# Shaping a minibinder against a Bacillaceae DUF3168 protein

The target was a DUF3168 domain-containing protein from Bacillaceae, possibly a single domain of a longer chain. Its binding site combined a helical face, bearing both lysines and hydrophobic side chains, with the edge of a neighbouring β-strand.

Target sequence: MKRTSLWSLQQALYERLMSDNLLNKKITGVFDEVIEGTPYPYVTIGEPTVLPFETKTSFGEEVAIVLHCWSQYPGKKEAFEILNLILGAITKSPLVITGGFSLLKTELEQMTVIIDIDDVTRHGIIRLKFYINN

Starting binder, 93 residues: QWDDLSEDEEEFLDRILSIRLRTNDDGNLQLVITFEDEDDDDEEVVADFDDEDVALAVIAAAFGGAAYDFLLDLFRAAYDLYQQQRRRRHHHQ

The predicted pose of the binder on its target:
Amino acid sequence: MKRTSLWSLQQALYERLMSDNLLNKKITGVFDEVIEGTPYPYVTIGEPTVLPFETKTSFGEEVAIVLHCWSQYPGKKEAFEILNLILGAITKSPLVITGGFSLLKTELEQMTVIIDIDDVTRHGIIRLKFYINN
Amino acid sequence: QWDDLSEDEEEFLDRILSIRLRTNDDGNLQLVITFEDEDDDDEEVVADFDDEDVALAVIAAAFGGAAYDFLLDLFRAAYDLYQQQRRRRHHHQ
């Protein structure tokens, strides 16, 4: 059975976000579960989507990961600033992935900032794609 | 840096719904910005890579440059393109 890079990538991503000084000056934390009363702004990591690909000589994976930020600054500036810091943290140097995987490429696919139904919370969304060879 | 944005630049940011990269049918990379603002007759502003300044900023930031200000630079370039497109349409109207 072919093995997946998903766990190794998620670990590398989480560690990179938690260790980036510029990002962490602007947010209260990076969470996978948000409890009531968590102070804004913060970042959450969404569930990944994996699509395998093969060449004649190798096996690899295309992994899409969505990250979220949550801001109550009036307007979209803080949310976009945090999305920029997320991108910077992830791309400043190649992610170090364990388990024998090689990161081939990182792509920015999309950024979005929407205003929640409460008209106060800005929800920033960044979609990244990672190409990983086994 | 982000605190240095003008009131007009912040209003521009507030109208942006999404920013995405896509490949057109010719294989060229495009930057697509989608707006919520009904005052803009177009739903999208598209910069293709014949616009070298935007293309280089997007590529450098996405693929391994020091990217901490890339999005800010991108927004300012997009703002300039948006203003140029509005001037062209106004001039031809």
């Amino acid at each position: 059975m072919k093995r997946t890079s998903l766990w190794s990538l998620q670990q590398a991503l989480y560690e990179r976000l938690m260790s980036d000084n510029l990002l962490n000056k602007k947010i209260t934390g990076v969470f996978d579960e948000v409890i009531e009363g968590t102070p804004y702004p913060y970042v959450t990591i969404g569930e990944p989507t994996v699509l395998p690909f093969e060449t004649k000589t190798s096996f690899g994976e295309e992994v899409a990961i969505v990250l979220h930020c949550w801001s109550q600054y009036p307007g979209k500036k803080e949310a976009f600033e945090i999305l920029n810091l997320i991108l910077g943290a992830i791309t400043k140097s190649p992610l170090v992935i364990t388990g024998g995987f090689s990161l081939l490429k990182t792509e920015l696919e999309q950024m979005t900032v929407i205003i929640d139904i409460d008209d106060v919370t800005r929800h920033g969304i960044i979609r990244l794609k990672f190409y990983i060879n086994n | 840096q982000w605190d240095d944005l003008s009131e007009d630049e912040e209003e521009f940011l507030d109208r942006i719904l999404s920013i995405r990269l896509r490949t057109n049918d010719d294989g060229n990379l495009q930057l697509v910005i989608t707006f919520e603002d009904e005052d803009d007759d177009d739903e999208e502003v598209v910069a293709d890579f014949d616009d070298e300044d935007v293309a280089l900023a997007v590529i450098a930031a996405a693929f391994g440059g020091a990217a901490y200000d890339f999005l800010l630079d991108l927004f300012r370039a997009a703002y300039d393109l948006y203003q140029q497109q509005r001037r062209r349409r106004h001039h031809h109207q």

All structures and binding effects described here were computed, and none was measured. Each trial altered the incumbent, the best design up to that point.

## Trial 1: L13K, L71F and F75N

Binder residues L13, L71 and F75 all lay against the target's F80. L13 also touched target K77, while L71 reached N84 and M111. With all three replaced, the modelled interaction became far weaker, and the starting design stayed. No reliable pose emerged. Putting polar groups around an aromatic ring plausibly spoiled a hydrophobic cluster, though no single change could be blamed.

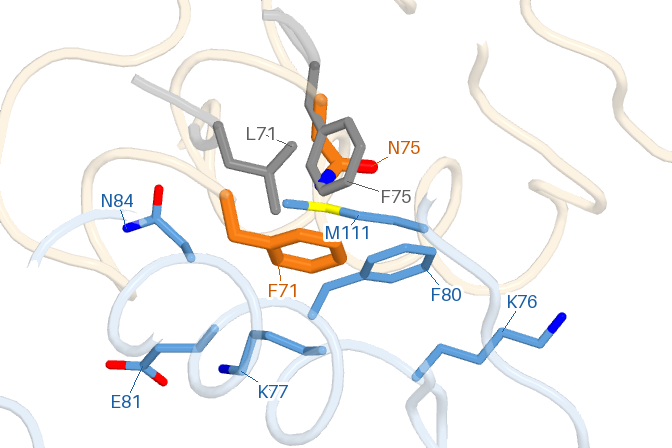
L71F and F75N are overlaid on the earlier pose near target F80, N84 and M111, with old side chains gray, new ones orange and target residues blue. Dashes in these pictures mark polar contacts in a single prediction; the text counts only contacts that most of the models share.

## Trial 2: D14H, E36D and D69E

The binder's D14 hydrogen-bonded to the backbone of target K76, E36 formed a salt bridge with that lysine, and D69 grazed target N84. The combination was predicted to be very harmful and was dropped. The binder could not be placed with confidence, perhaps because losing one carboxylate and shortening another loosened its hold on K76.

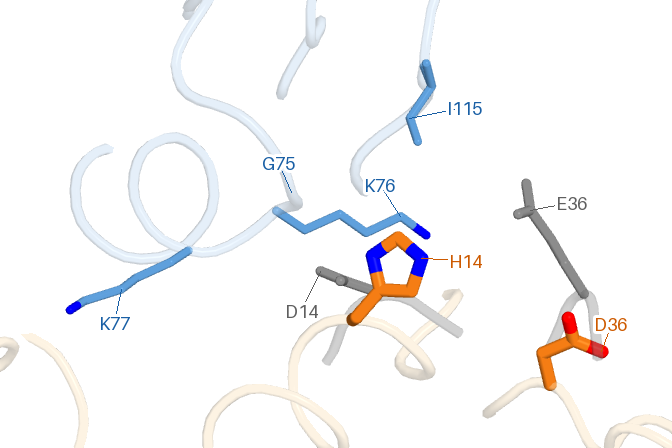
D14H and E36D are shown near target G75, K76 and K77.

## Trial 3: L17F

L17, in the binder's first strand, paired backbone to backbone with target V113. Phenylalanine made the modelled interaction stronger, giving a new incumbent. F17 kept the pairing and added contact with target T112 and I114. The broad ring probably covered strand surface that leucine had left exposed.

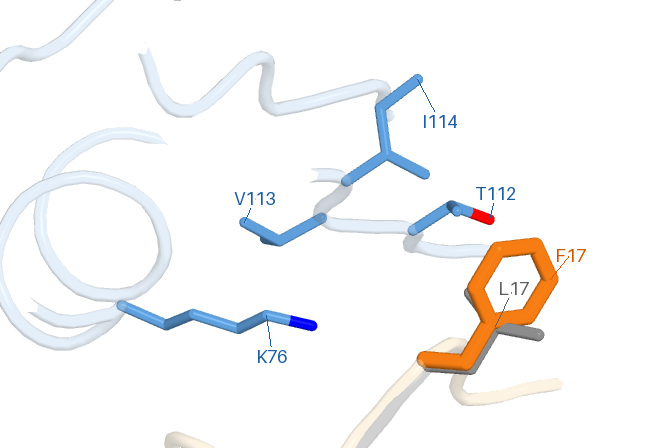
L17F is shown beside target T112, V113 and I114.

## Trial 4: W2R, D14E and I16Y

The binder's W2 rested against target F80, E81 and N84. D14 and the backbone of I16 hydrogen-bonded to target K76, and I16 also touched F80. A much weaker modelled interaction ruled this variant out. Its position was uncertain, but exchanging tryptophan for a charge and enlarging residue 16 may have disrupted the covering of F80.

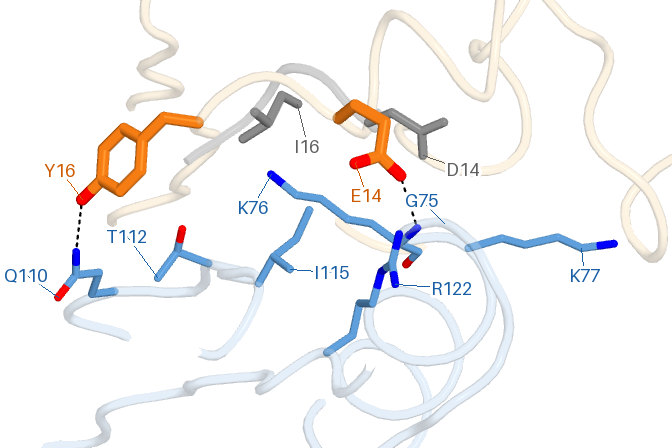
D14E and I16Y are shown with target residues including K76, K77 and T112.

## Trial 5: L13A and R20H

Binder L13 leaned on target K77, and R20 lay along target Q110. The pair of changes was predicted to be harmful and was not kept. H20 still reached Q110, but A13 only brushed target K76 and F80, and binder Y68 left target D20. Alanine was probably too small for its space, although a cost from histidine could not be excluded.

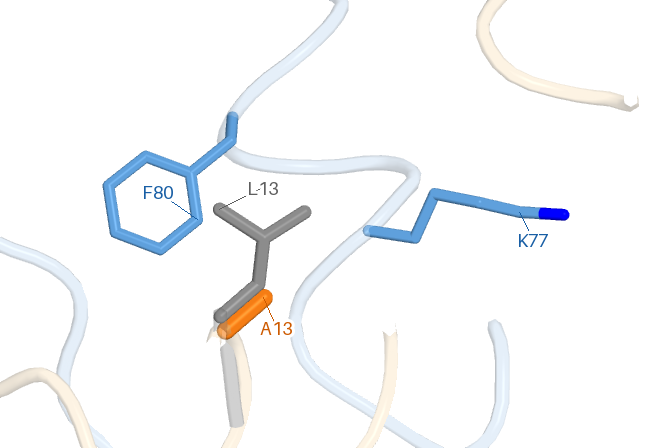
L13A is shown beside target K77 and F80.

## Trial 6: L13R, F17M and E36N

These changes replaced the binder's L13 at target K77, F17 over target T112 and I114, and E36 at target K76. The modelled interaction weakened sharply, leaving the incumbent in place. No dependable pose was found. Adding a positive charge and removing a negative one beside the target's lysines was a likely liability, possibly compounded by losing the ring.

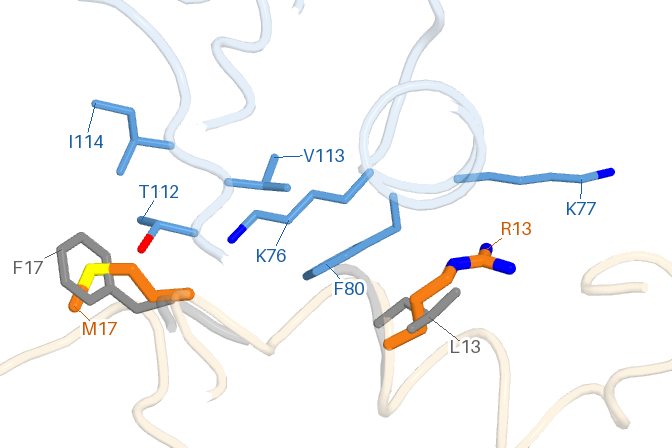
F17M and L13R are shown near target K77, F80, T112 and I114.

## Trial 7: L13E, D14Q and I19S

Binder L13 touched target K77, D14 bonded to the backbone of target K76, and I19 paired with the backbone of target M111. Predicted to be severely harmful, the set was discarded. The complex had no well-defined arrangement. Serine can make the same backbone bonds as isoleucine, so lost hydrophobic bulk at 13 and 19, or the lost carboxylate at 14, seemed likelier causes.

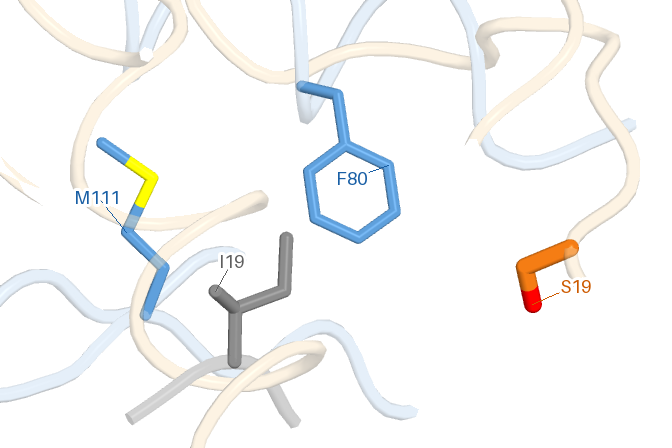
I19S is overlaid on the earlier pose beside target F80 and M111.

## Trial 8: L21A and A55D

The binder's L21 paired with the backbone of target E109, while A55, in a loop, had no lasting contact. The modelled interaction grew stronger, and both changes were carried forward. A21 kept the pairing, and D55 met target K105, a plausible neighbour for an acid. Binder I19, V54 and L56 also gained contact with target M111, E107 and L87, respectively. The smaller alanine may have let the surfaces settle together, but the two contributions were not separated.

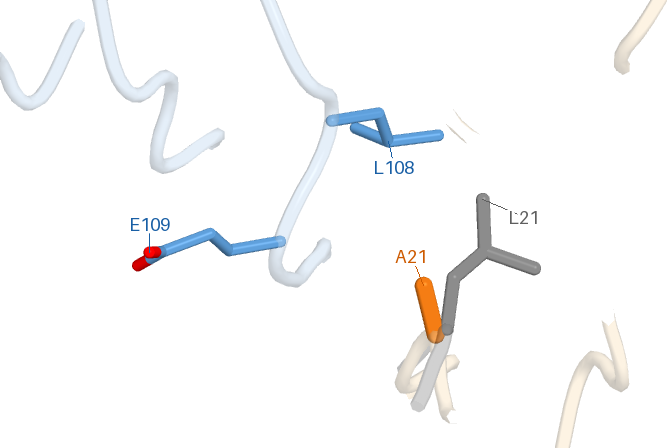
L21A is shown beside target L108 and E109.

## Trial 9: L5I, L13I and I19V

Binder L5 touched target K77, L13 now touched both K77 and F80, and I19 lay against target M111. The changes were predicted to be harmless but no real gain, so the incumbent remained. I5 kept K77, I13 kept F80, and V19 preserved both pairing and packing with M111. These positions apparently tolerated some reshaping among branched hydrophobic side chains.

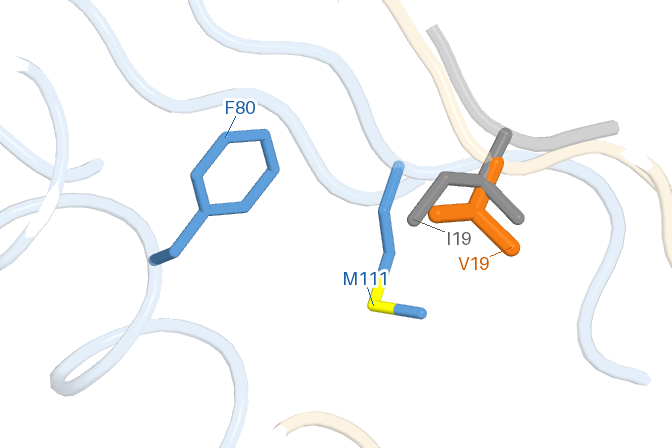
I19V is shown beside target F80 and M111.

## Trial 10: G65Q and A66G

In the loop before the binder's third helix, G65 skimmed target T91 and K92, and A66 rested on K92. The modelled interaction was essentially unchanged, and the variant was not adopted. Neither new residue held a steady contact, while binder D53 gained a salt bridge to target K105. The loop's contacts were probably dispensable, or offset elsewhere.

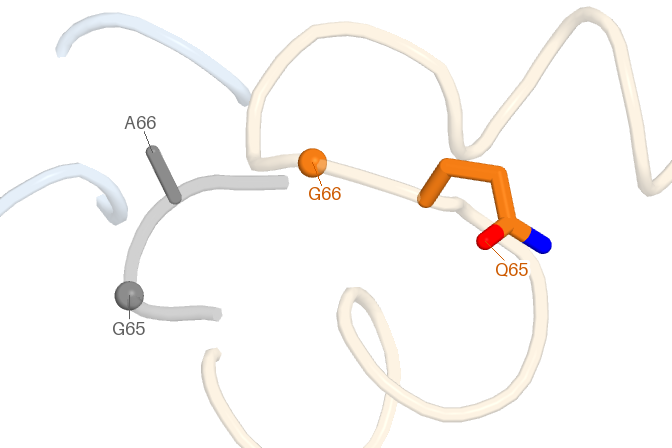
A66G and G65Q are shown with the old binder overlaid on the new pose and no target residue close enough to draw.

## Trial 11: D55H, D69F and L71K

Binder D55 touched target K105, and D69 grazed target N84. L71 nestled among target F80, N84 and M111, with a backbone hydrogen bond to N84. This time the modelled interaction was far weaker, and the changes were rejected. The pose shifted, H55 and F69 made no stable contact, and K71 merely skimmed N84. A charge in leucine's largely hydrophobic niche was a likely contributor.

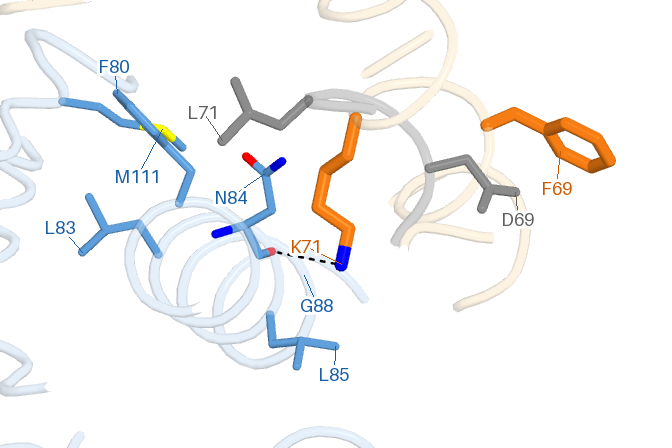
L71K and D69F are shown near target F80, L83, N84 and M111.

## Trial 12: A67K

A67, in the binder's third helix, sat against target T91 and hydrogen-bonded to it through its backbone. Lysine was predicted to be harmful, so alanine stayed. K67 found no steady partner and the pose moved, separating binder W2 from target N84 and binder I19 from target M111. The close approach of the helices probably left little room for a long, charged side chain.

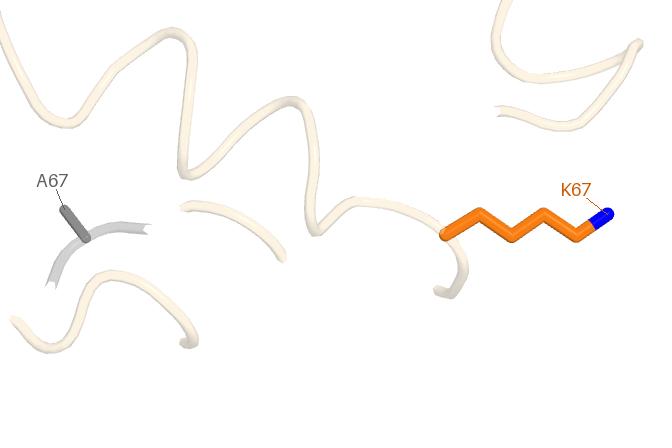
A67K is shown with the old binder overlaid on the new pose and no target residue within drawing range.

## Trial 13: L13V

The binder's L13 lay against target K77 and F80. Valine left the modelled interaction about as strong as before and did not displace the incumbent. V13 touched target K76 and F80, and binder I19 also reached F80. Like isoleucine, valine seemed to supply enough hydrophobic bulk here.

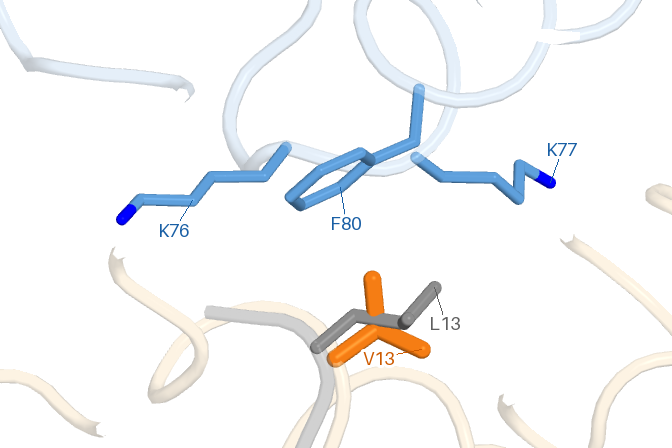
L13V is shown beside target K76, K77 and F80.

## Trial 14: N28D, D53N and A60I

Binder N28 and D53 had no persistent target contact, while A60, in the second helix, touched target T91. Together the changes were predicted to be helpful, and the variant became the incumbent. N53 hydrogen-bonded to target K105, I60 kept the T91 contact, and D28 stayed unengaged. The new bond or isoleucine's larger surface may have outweighed the contacts lost by binder V54, L56 and A67.

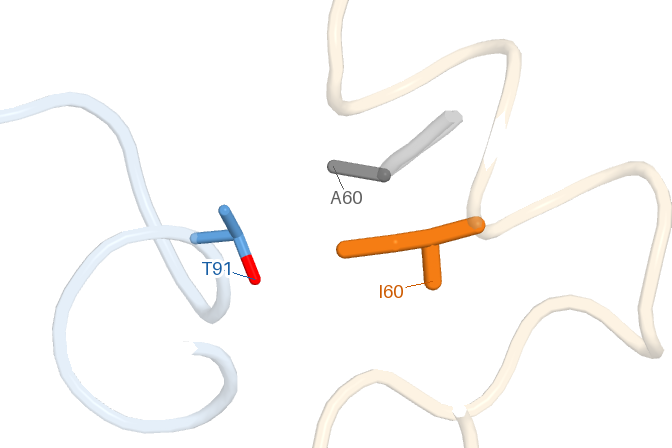
A60I is shown beside target T91, with the old binder overlaid on the new pose.

## Trial 15: L56H

The binder's L56 fitted against target T91 and T106 and paired with the T106 backbone. With histidine, the modelled interaction weakened, and leucine was retained. H56 preserved the pairing, touched target E107 and hydrogen-bonded to the backbone of target L108. However, it gave up leucine's packing, and binder L71 lost target L83. The added polar bond apparently could not repay the lost hydrophobic fit.

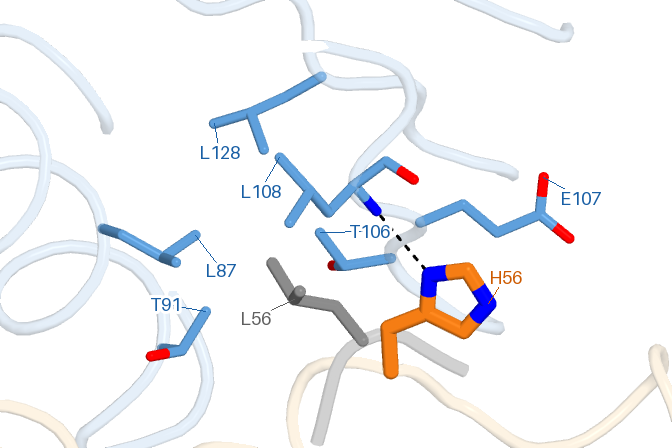
L56H is shown among target T91, T106, E107 and L108.

## Trial 16: S18N

S18, in the binder's first strand, only lightly met target Q110, M111 and T112. Asparagine was predicted to be harmless, without an advantage that would replace the incumbent. N18 made firmer contact with T112, which apparently added little.

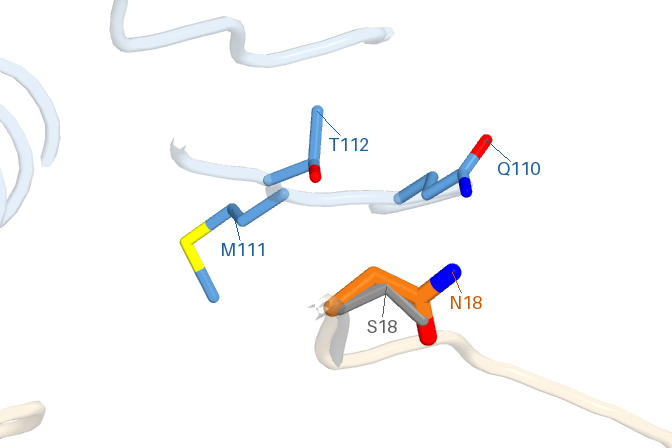
S18N is shown beside target Q110, M111 and T112.

## Trial 17: E10F, L13Y and L56S

Binder E10 hydrogen-bonded to target Y73 and formed a salt bridge with target K77. L13 also touched K77, and L56 lay against target T91 and T106. The modelled interaction became much weaker, and none of the changes was kept. Both new rings made only glancing contacts, and S56 disengaged. Anchors at both ends of the site were lost, which probably explained the size of the drop.

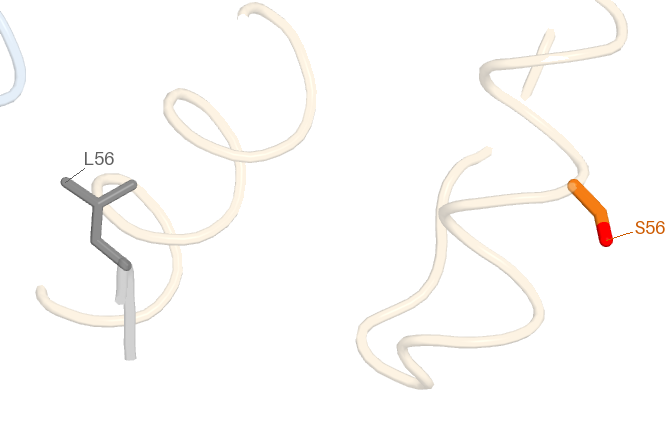
L56S is shown with the old binder overlaid on the new pose and no target residue near enough to appear.

## Trial 18: E10D, A67L and L71F

The binder's E10 held target Y73 and K77, A67 faced target G88, and L71 touched target L83, N84 and M111. The prediction was of substantial harm, so the incumbent stood. In a shifted pose, D10 scarcely reached its former partners, and L67 and F71 had no steady contact. The shorter acid probably lacked reach, while the larger hydrophobic residues may have pushed the third helix away.

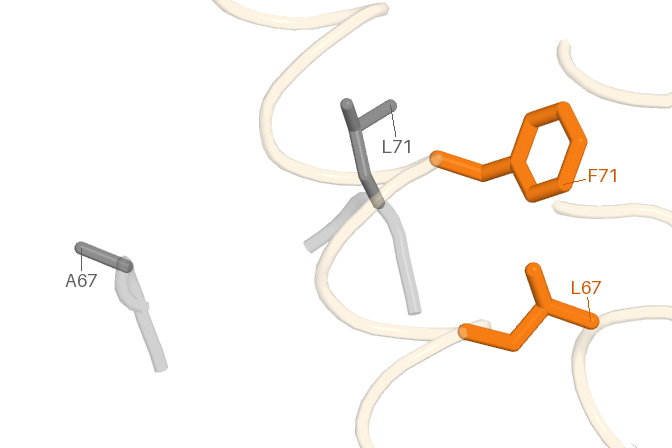
L71F and A67L are shown with the old binder overlaid on the new pose and no target residue close enough to include.

## The final design

The best design came from trial 14 and carried L17F, L21A, N28D, D53N, A55D and A60I. Its modelled interaction was far stronger than the starting design's, and its interface was predicted with confidence.

Final sequence: QWDDLSEDEEEFLDRIFSIRARTNDDGDLQLVITFEDEDDDDEEVVADFDDENVDLAVIIAAFGGAAYDFLLDLFRAAYDLYQQQRRRRHHHQ

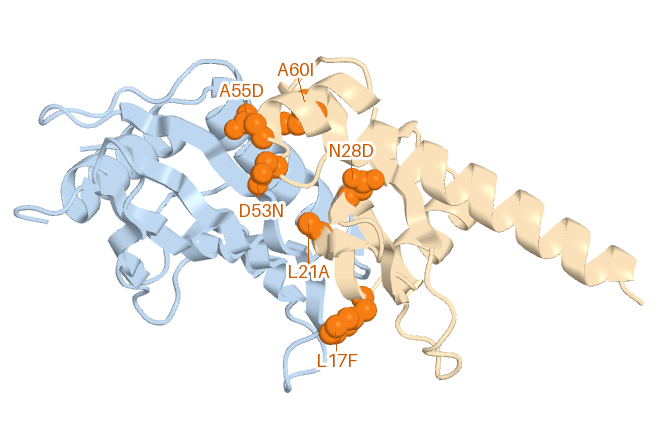
The final complex is shown with the target pale blue, the binder pale orange and side chains that differ from the start as orange spheres.

## What the target wants from a binder

The predictions favored backbone pairing of binder residues 17, 19 and 21 with target V113, M111 and E109. Phenylalanine was preferred to leucine at 17, although its extra packing was not evident in the final model. Alanine sufficed at 21.

On the target's helical face, they favored hydrophobic cover from binder W2, I16, F70, L71 and F75, with Y68 reaching target L22 and L85. Binder position 13 accepted leucine, isoleucine or valine. Acids at binder 10, 14 and 36 suited the region around target K76 and K77. Evidence for most of these positions came from grouped changes or contacts alone.

Near target T91, K105 and T106, the predictions favored leucine at binder 56 and a small residue at 67, with N53, D55 and I60 as parts of helpful combinations. They argued against histidine at 56, lysine at 67, and combinations that put charge or extra bulk at 13 or 71 or disturbed the acids facing the target's lysines.